Single substitutions in a minibinder directed against DsrE

The target was the sulfur reduction protein DsrE from Pseudomonadota.

Target sequence: MRRFSTLAAVAALAFAANAAAEQPAGFWTTPTIEGYGKIHYLPNSAYKPDPRQTYKIVFALTQAAKAPDQVNPALDRVARTVNLYVAAGVPLKNLKFVAVASGAATQLVLDDAHYQAAFKTANPNLPLIEKLRKAGVDVAVCAQAVAEHDFQYEWVDKHVTTALSALTTVTTLEHQGYDLMAL

Starting minibinder sequence: VSKAEAMARWIIIMARNVLKKRRGGGGGDNEDEDDLESALEDQSPEIAAAARRLANGEISEEDFEAFYLRNQ

Here is the predicted structure of the unmutated complex.
């Protein structure tokens, strides 16, 4: 007589069915830009960066988030790129990354006071911009786009570089061997 | 300020960018239209239609905001 086995089996099956859709806890990490750009590193994967090389990337950020309280998805992917390269063993000092905002992405660079005045919420991108800057990423804005939005240049967050233009940023850096990543 | 008011302003800015482009002030690509449509993705058909009329200059920003807030 073994009447106790069937109740445990039923409970286990119900629990397993509810968990099928998601990755396990701890699967996603943010090892370098903490809280942003989540990754899952695979040591036995193809096309990993060479840890001995220097990587130069210019990211063109041109689109807005879906909502004003959401971190810009393209800016988050800049963070993901840092996390991936460092997880693959490239020293942070060997990443030469520039992220330039233009078009509707321009508003992500507003200081908190002016973002709040325009959109009635704190700028969700500013903590990420600070972390990226600390990691050596040059976060920049197209000065032409700032004017086209009727912003004042004094409204740009102090951690953001004002570039002459996103256009000249991309071509100038490509002449220096940067790879363009349009986000 | 409410989440609805912030979202209304976000849509208005995207629609304003599209309207400026259509009136010949444009930055030369479809990104403004893509951004408007992205902001409308989770909005009702009635809100999306009103936002597109705003982007065409058919209704005012004030009328759009009032319509948006009434339909929340």
């Amino acid at each position: 007589m073994r009447r106790f086995s069937t109740l445990a089996a039923v409970a286990a099956l119900a629990f397993a069915a509810n968990a099928a859709a998601e990755q396990p806890a701890g699967f996603w990490t943010t090892p370098t830009i903490e809280g942003y750009g989540k990754i899952h590193y695979l040591p036995n994967s193809a096309y990993k960066p060479d840890p001995r090389q220097t990587y130069k990337i210019v990211f063109a950020l041109t689109q807005a988030a879906k909502a004003p309280d959401q971190v810009n998805p393209a800016l988050d992917r800049v963070a993901r790129t840092v996390n991936l390269y460092v997880a693959a063993g490239v020293p942070l000092k060997n990443l030469k990354f520039v992220a330039v905002a233009s078009g509707a992405a321009t508003q992500l660079v507003l200081d908190d006071a002016h973002y709040q005045a325009a959109f009635k919420t704190a700028n969700p991108n500013l903590p990420l911009i600070e972390k990226l800057r600390k990691a050596g990423v040059d976060v920049a804005v197209c000065a032409q786009a700032v004017a086209e939005h009727d912003f004042q240049y004094e409204w740009v967050d102090k951690h953001v570089t004002t570039a002459l233009s996103a256009l000249t940023t991309v071509t100038t850096l490509e002449h220096q061997g940067y790879d363009l990543m349009a986000l | 300020v409410s989440k609805a008011e912030a979202m209304a302003r976000w849509i208005i800015i995207m629609a304003r960018n599209v309207l400026k482009k259509r009136r010949g002030g444009g930055g030369g690509d479809n990104e403004d239209e893509d951004d408007l449509e992205s902001a409308l993705e989770d909005q009702s058909p009635e809100i999306a239609a009103a936002a597109r009329r705003l982007a065409n200059g058919e209704i005012s920003e004030e009328d759009f905001e009032a319509f948006y807030l009434r339909n929340q």

All structures and outcomes were computed, and none was measured in an experiment.

1. The I13F substitution replaced an isoleucine in helix 1 of the binder that lay against the target's F119. Predicted affinity rose sharply, and the mutant became the parent sequence. F13 still met F119 but also reached target residues Q107, H149 and F151, while the binder's W10 exchanged its packing against K66 of the target for packing against Y115. The broad, flat ring probably filled a largely aromatic pocket that isoleucine had only partly occupied.

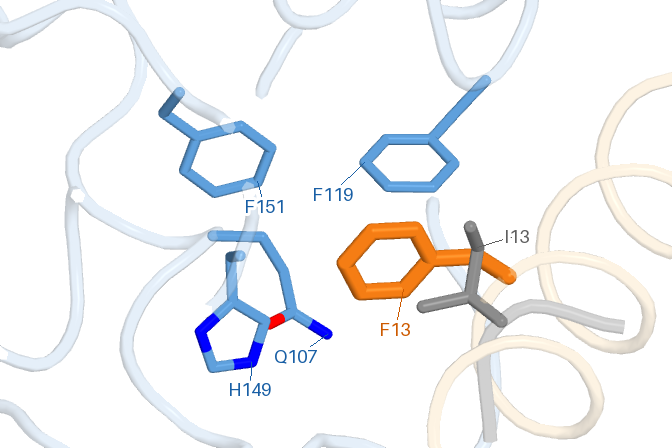
The I13F substitution, with the old side chain in gray, the new one in orange and target residues Q107, F119, H149 and F151 in blue. These views use one predicted model apiece and draw its polar contacts as dashes; the discussion ignores those that don't recur across predictions.

2. In helix 2, D35L exchanged an aspartate that touched the target's Q63 and A104 and formed a hydrogen bond to the backbone of its A64. The mutant was inferior by the score and was set aside. Leucine kept both packing partners, but its hydrocarbon side chain could not form the hydrogen bond and apparently offered nothing in compensation.

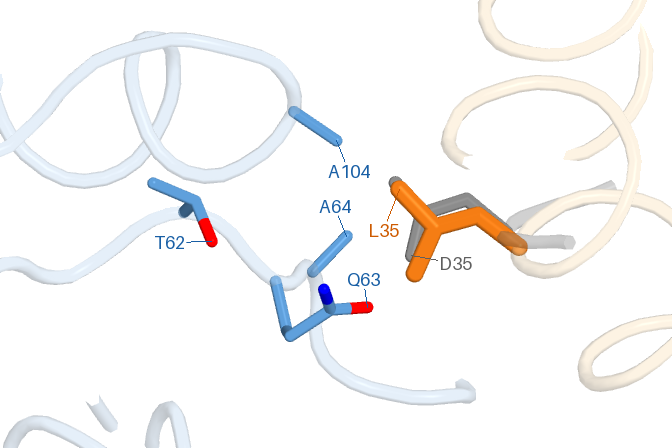
D35L beside target residues T62, Q63, A64 and A104.

3. D35F placed an aromatic ring at the same site, where aspartate contacted Q63, A64 and A104 of the target. Predicted affinity was essentially unchanged, and the parent sequence was retained. Phenylalanine also lacked the hydrogen bond, but it extended to the target's T62 as well as Q63 and A104. This added surface may have offset the loss in a way that leucine could not.

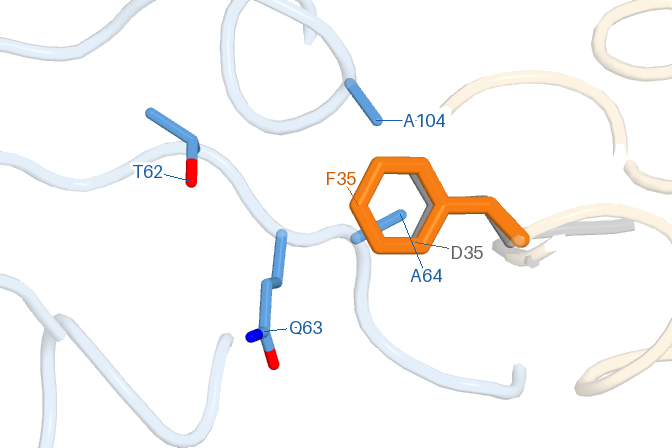
D35F with target residues T62, Q63, A64 and A104.

4. N17M altered a helix 1 asparagine that only grazed the target's H149. The substitution was predicted to improve binding and was carried forward. Methionine settled against H149, suggesting that a longer, flexible, nonpolar side chain covered the histidine ring better than a short amide. Elsewhere, binder A6 gained contact with target K120, and binder W10 lost its hydrogen bond to the backbone of target K66.

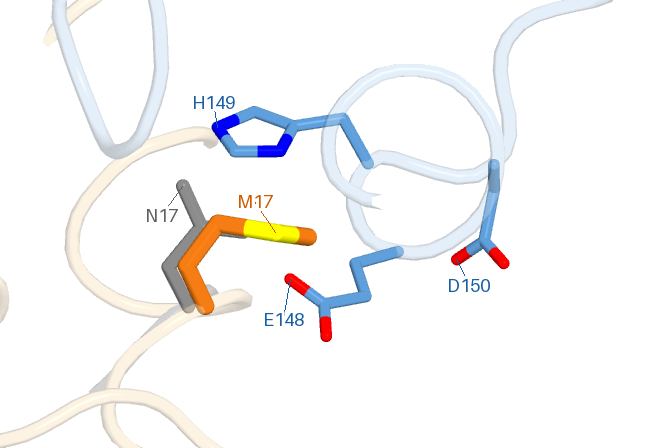
N17M near E148, H149 and D150 of the target.

5. D34E lengthened an acidic side chain in helix 2 that had no persistent contact with the target. The mutant was level with the parent sequence by the score and was not adopted. Glutamate found no stable partner either, which probably explained why the extra methylene group mattered so little.

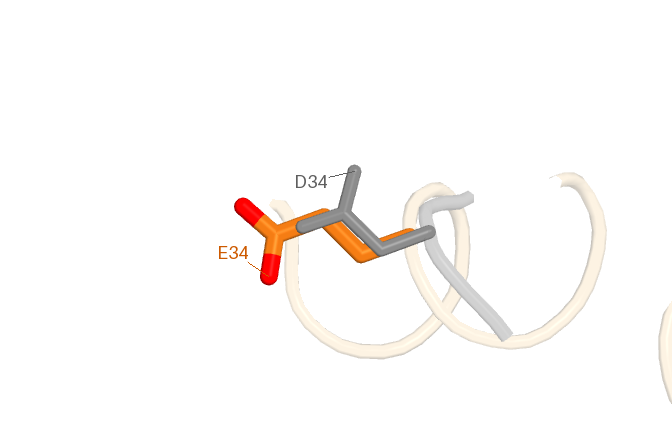
The D34E site, with no target residue near enough to be drawn.

6. A6Y introduced tyrosine in place of a helix 1 alanine that rested against the target's K120 and T121. Predicted affinity fell steeply, so alanine was kept. Y6 touched target residues P68, D69 and T121 and formed a hydrogen bond to D69, but it no longer met K120, and binder W10 lost contact with target Y115. The bulky ring may have disturbed the seating of the helix and its tryptophan, at a cost that the new hydrogen bond did not repay.

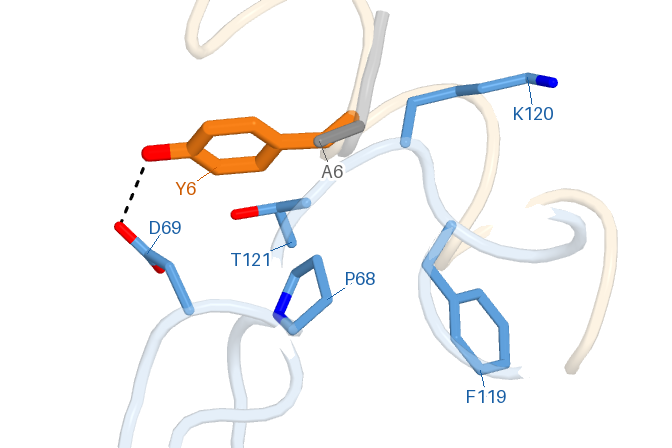
A6Y among target residues P68, D69, F119, K120 and T121.

7. The D32Y mutant changed a helix 2 aspartate that lacked a consistent partner on the target. Predicted affinity held steady, and the parent sequence stayed as it was. Tyrosine lay against the target's G103, A104 and H149, and binder D35 gained packing against target A64. The contacts did not explain why this larger interface brought no benefit.

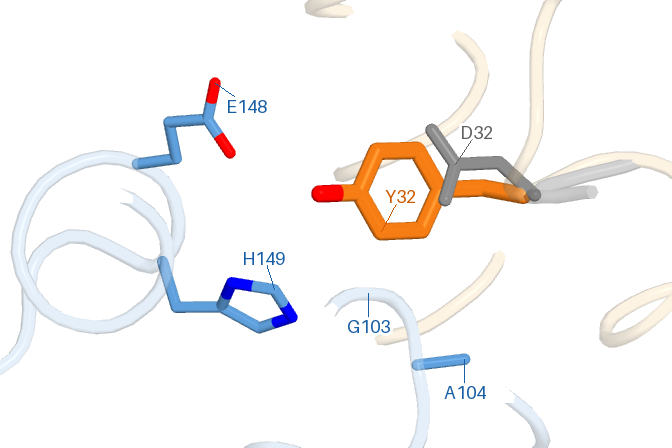
D32Y alongside target residues G103, A104, E148 and H149.

8. E41R reversed the charge of a helix 2 glutamate that formed a salt bridge with the target's K66. The substitution was predicted to have little effect on binding and was not retained. Arginine put a positive charge near that lysine, and binder A6 lost contact with target K120. The salt bridge therefore seemed to contribute little, perhaps because water screened the charges and both long side chains could move.

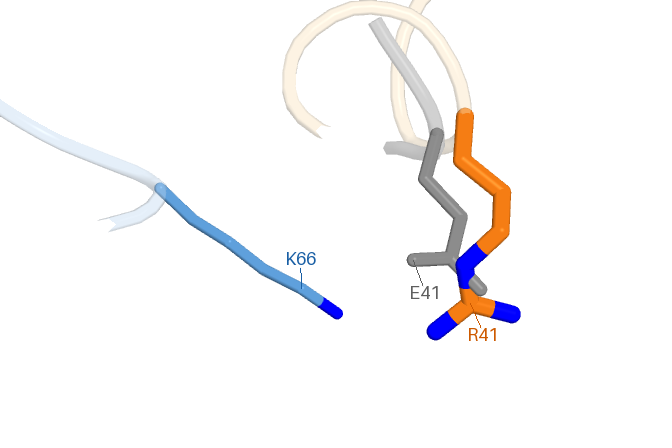
E41R and the target's K66.

9. W10R replaced the helix 1 tryptophan, which contacted target residues A65, A67, P68, Q107, Y115 and F119 and formed a hydrogen bond to the A65 backbone. By the score this mutant was far inferior, and it was discarded. The binder could no longer be placed reliably on the target, so no new contacts could be assigned. A flexible, charged side chain presumably could not stand in for the rigid indole ring in this mostly nonpolar site.

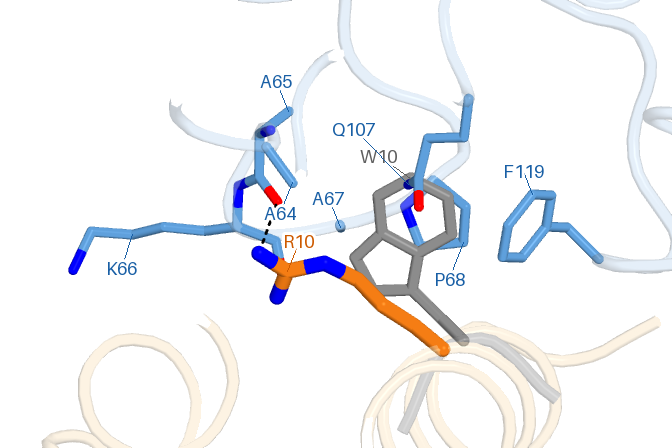
W10R with target residues A64, A65, K66, A67, P68, Q107 and F119.

10. R9N removed a helix 1 arginine that lay along the target's F119 and K120, with its positive charge close to that of the lysine. Predicted affinity scarcely moved, and arginine remained in the parent sequence. Asparagine touched only K120. Relief of the repulsion may have balanced the lost packing, or neither may have mattered much.

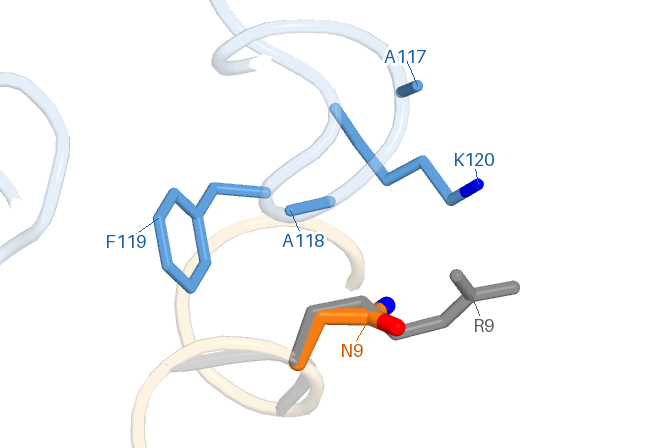
R9N next to target residues A117, A118, F119 and K120.

11. D35S shortened the helix 2 aspartate that sat against the target's Q63 and A104 and bonded to its A64 backbone. Predicted affinity increased, and the mutant became the new parent sequence. Serine preserved the hydrogen bond to A64, nestled against that residue, and bonded to Q63 through both its side chain and its backbone. Nearby, binder E31 met target T62, while binder D32 gained contact with target A104 and a hydrogen bond to H149. The small hydroxyl side chain probably let helix 2 fit more closely while supplying polar interactions unavailable to leucine or phenylalanine.

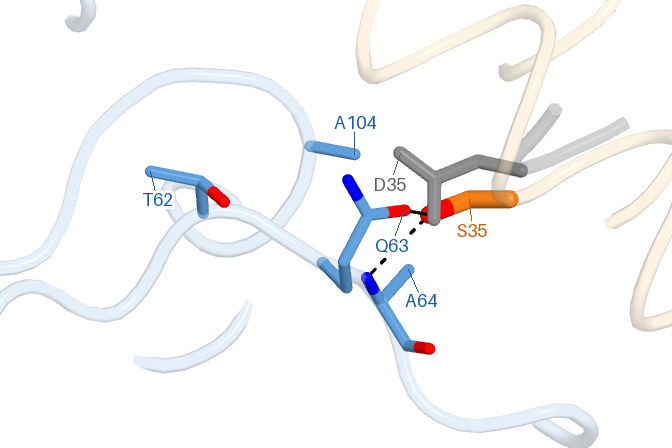
D35S beside T62, Q63, A64 and A104 of the target.

12. F13H substituted a smaller, more polar ring for the helix 1 phenylalanine lodged among the target's Q107, F119, H149 and F151. The mutant was comparable by the score, and phenylalanine was kept. Histidine held the same partners and added a hydrogen bond to H149. Binder M17 gained contact with target E148, but binder D32 lost its interactions with target A104 and H149. The similar performance of the two rings suggested that the pocket chiefly rewarded a flat aromatic shape.

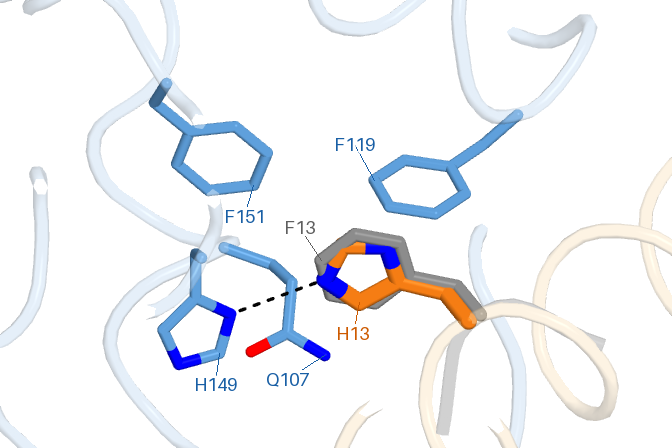
F13H among target residues Q107, F119, H149 and F151.

13. M14Y changed a helix 1 methionine that made only glancing contact with the target's A64 and Q107. The substitution was predicted to impair binding and was dropped. Tyrosine pressed against target A64, A104 and Q107, with hydrogen bonds to Q107 and the A104 backbone. However, binder residues A6, F13 and D32 lost their packing against target K120, Q107 and A104, respectively. Accommodating the rigid ring may thus have displaced more useful interactions than it created.

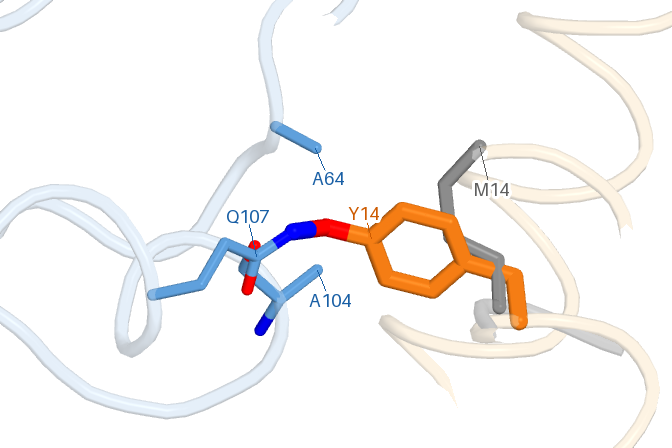
M14Y with target residues A64, A104 and Q107.

14. In A39W, tryptophan took the place of a helix 2 alanine that touched the target's K66. Predicted affinity decreased, leaving the parent sequence unaltered. Despite its size, W39 reached only K66. Binder D32 gained packing against target H149, but binder A6, R9 and S35 lost theirs against target K120, F119 and A64, respectively. Losses on both helices suggested that the added bulk had shifted the binder as a whole.

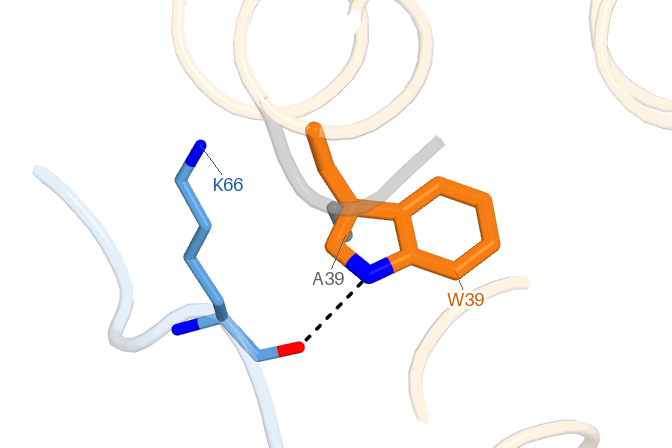
A39W next to K66 of the target.

15. D34L put a nonpolar side chain in place of the helix 2 aspartate that, in this parent sequence, just brushed the target's Q63. There was no appreciable change in predicted affinity, and the substitution was not taken up. Leucine likewise only skimmed Q63. Together with D34E, this implied that the position was too peripheral for its chemistry to matter much.

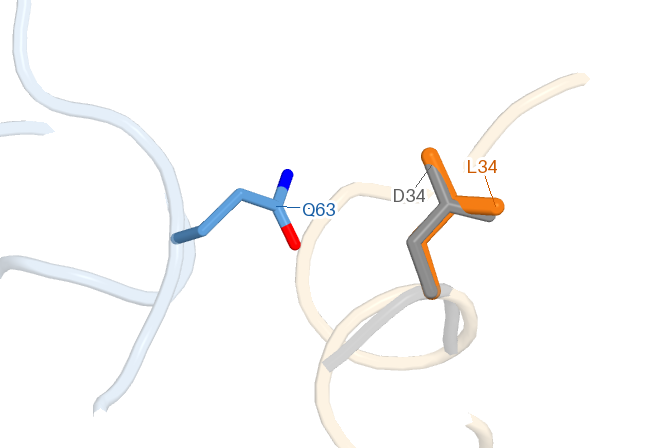
D34L near the target's Q63.

The best design was the mutant from paragraph 11, which combined I13F, N17M and D35S. It was far superior to the starting sequence by the score, and its interface was predicted with confidence.

Final sequence: VSKAEAMARWIIFMARMVLKKRRGGGGGDNEDEDSLESALEDQSPEIAAAARRLANGEISEEDFEAFYLRNQ

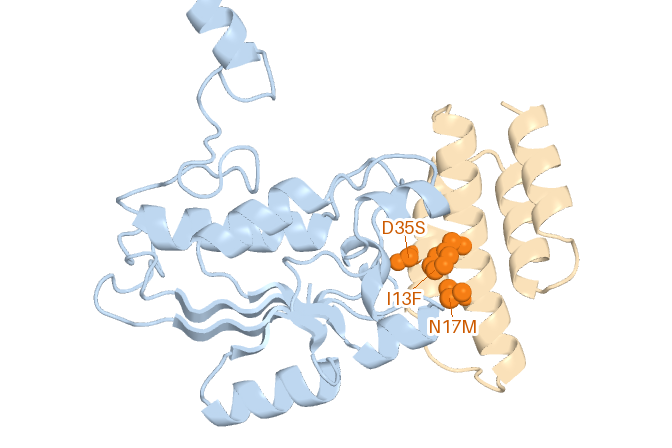
The final complex, with the target in pale blue, the binder in pale orange and the side chains that differ from the start as orange spheres.

Overall, the predictions favored a binder that presented aromatic side chains from one face of helix 1. W10 bridged the target's A65 to P68 loop and its Q107, Y115 and F119, while phenylalanine or histidine at position 13 occupied the adjoining pocket extending to H149 and F151. Methionine was preferred to asparagine at binder position 17, against the target's H149. On helix 2, the best residue tried at position 35 was serine, small and able to form hydrogen bonds with the target's Q63 and A64. Binder K3, K20, E41 and D42 formed modelled salt bridges, although the only one tested, that of E41, appeared dispensable. Binder positions 9, 32 and 34 also tolerated the substitutions tried.

The predictions disfavored arginine in place of the binder's W10, leucine at position 35, and large rings at positions 6, 14 and 39, where alanine, methionine and alanine, respectively, fared better. Added bulk raised predicted affinity where there appeared to be room for it, whereas extra contacts or hydrogen bonds alone were no guarantee of a gain.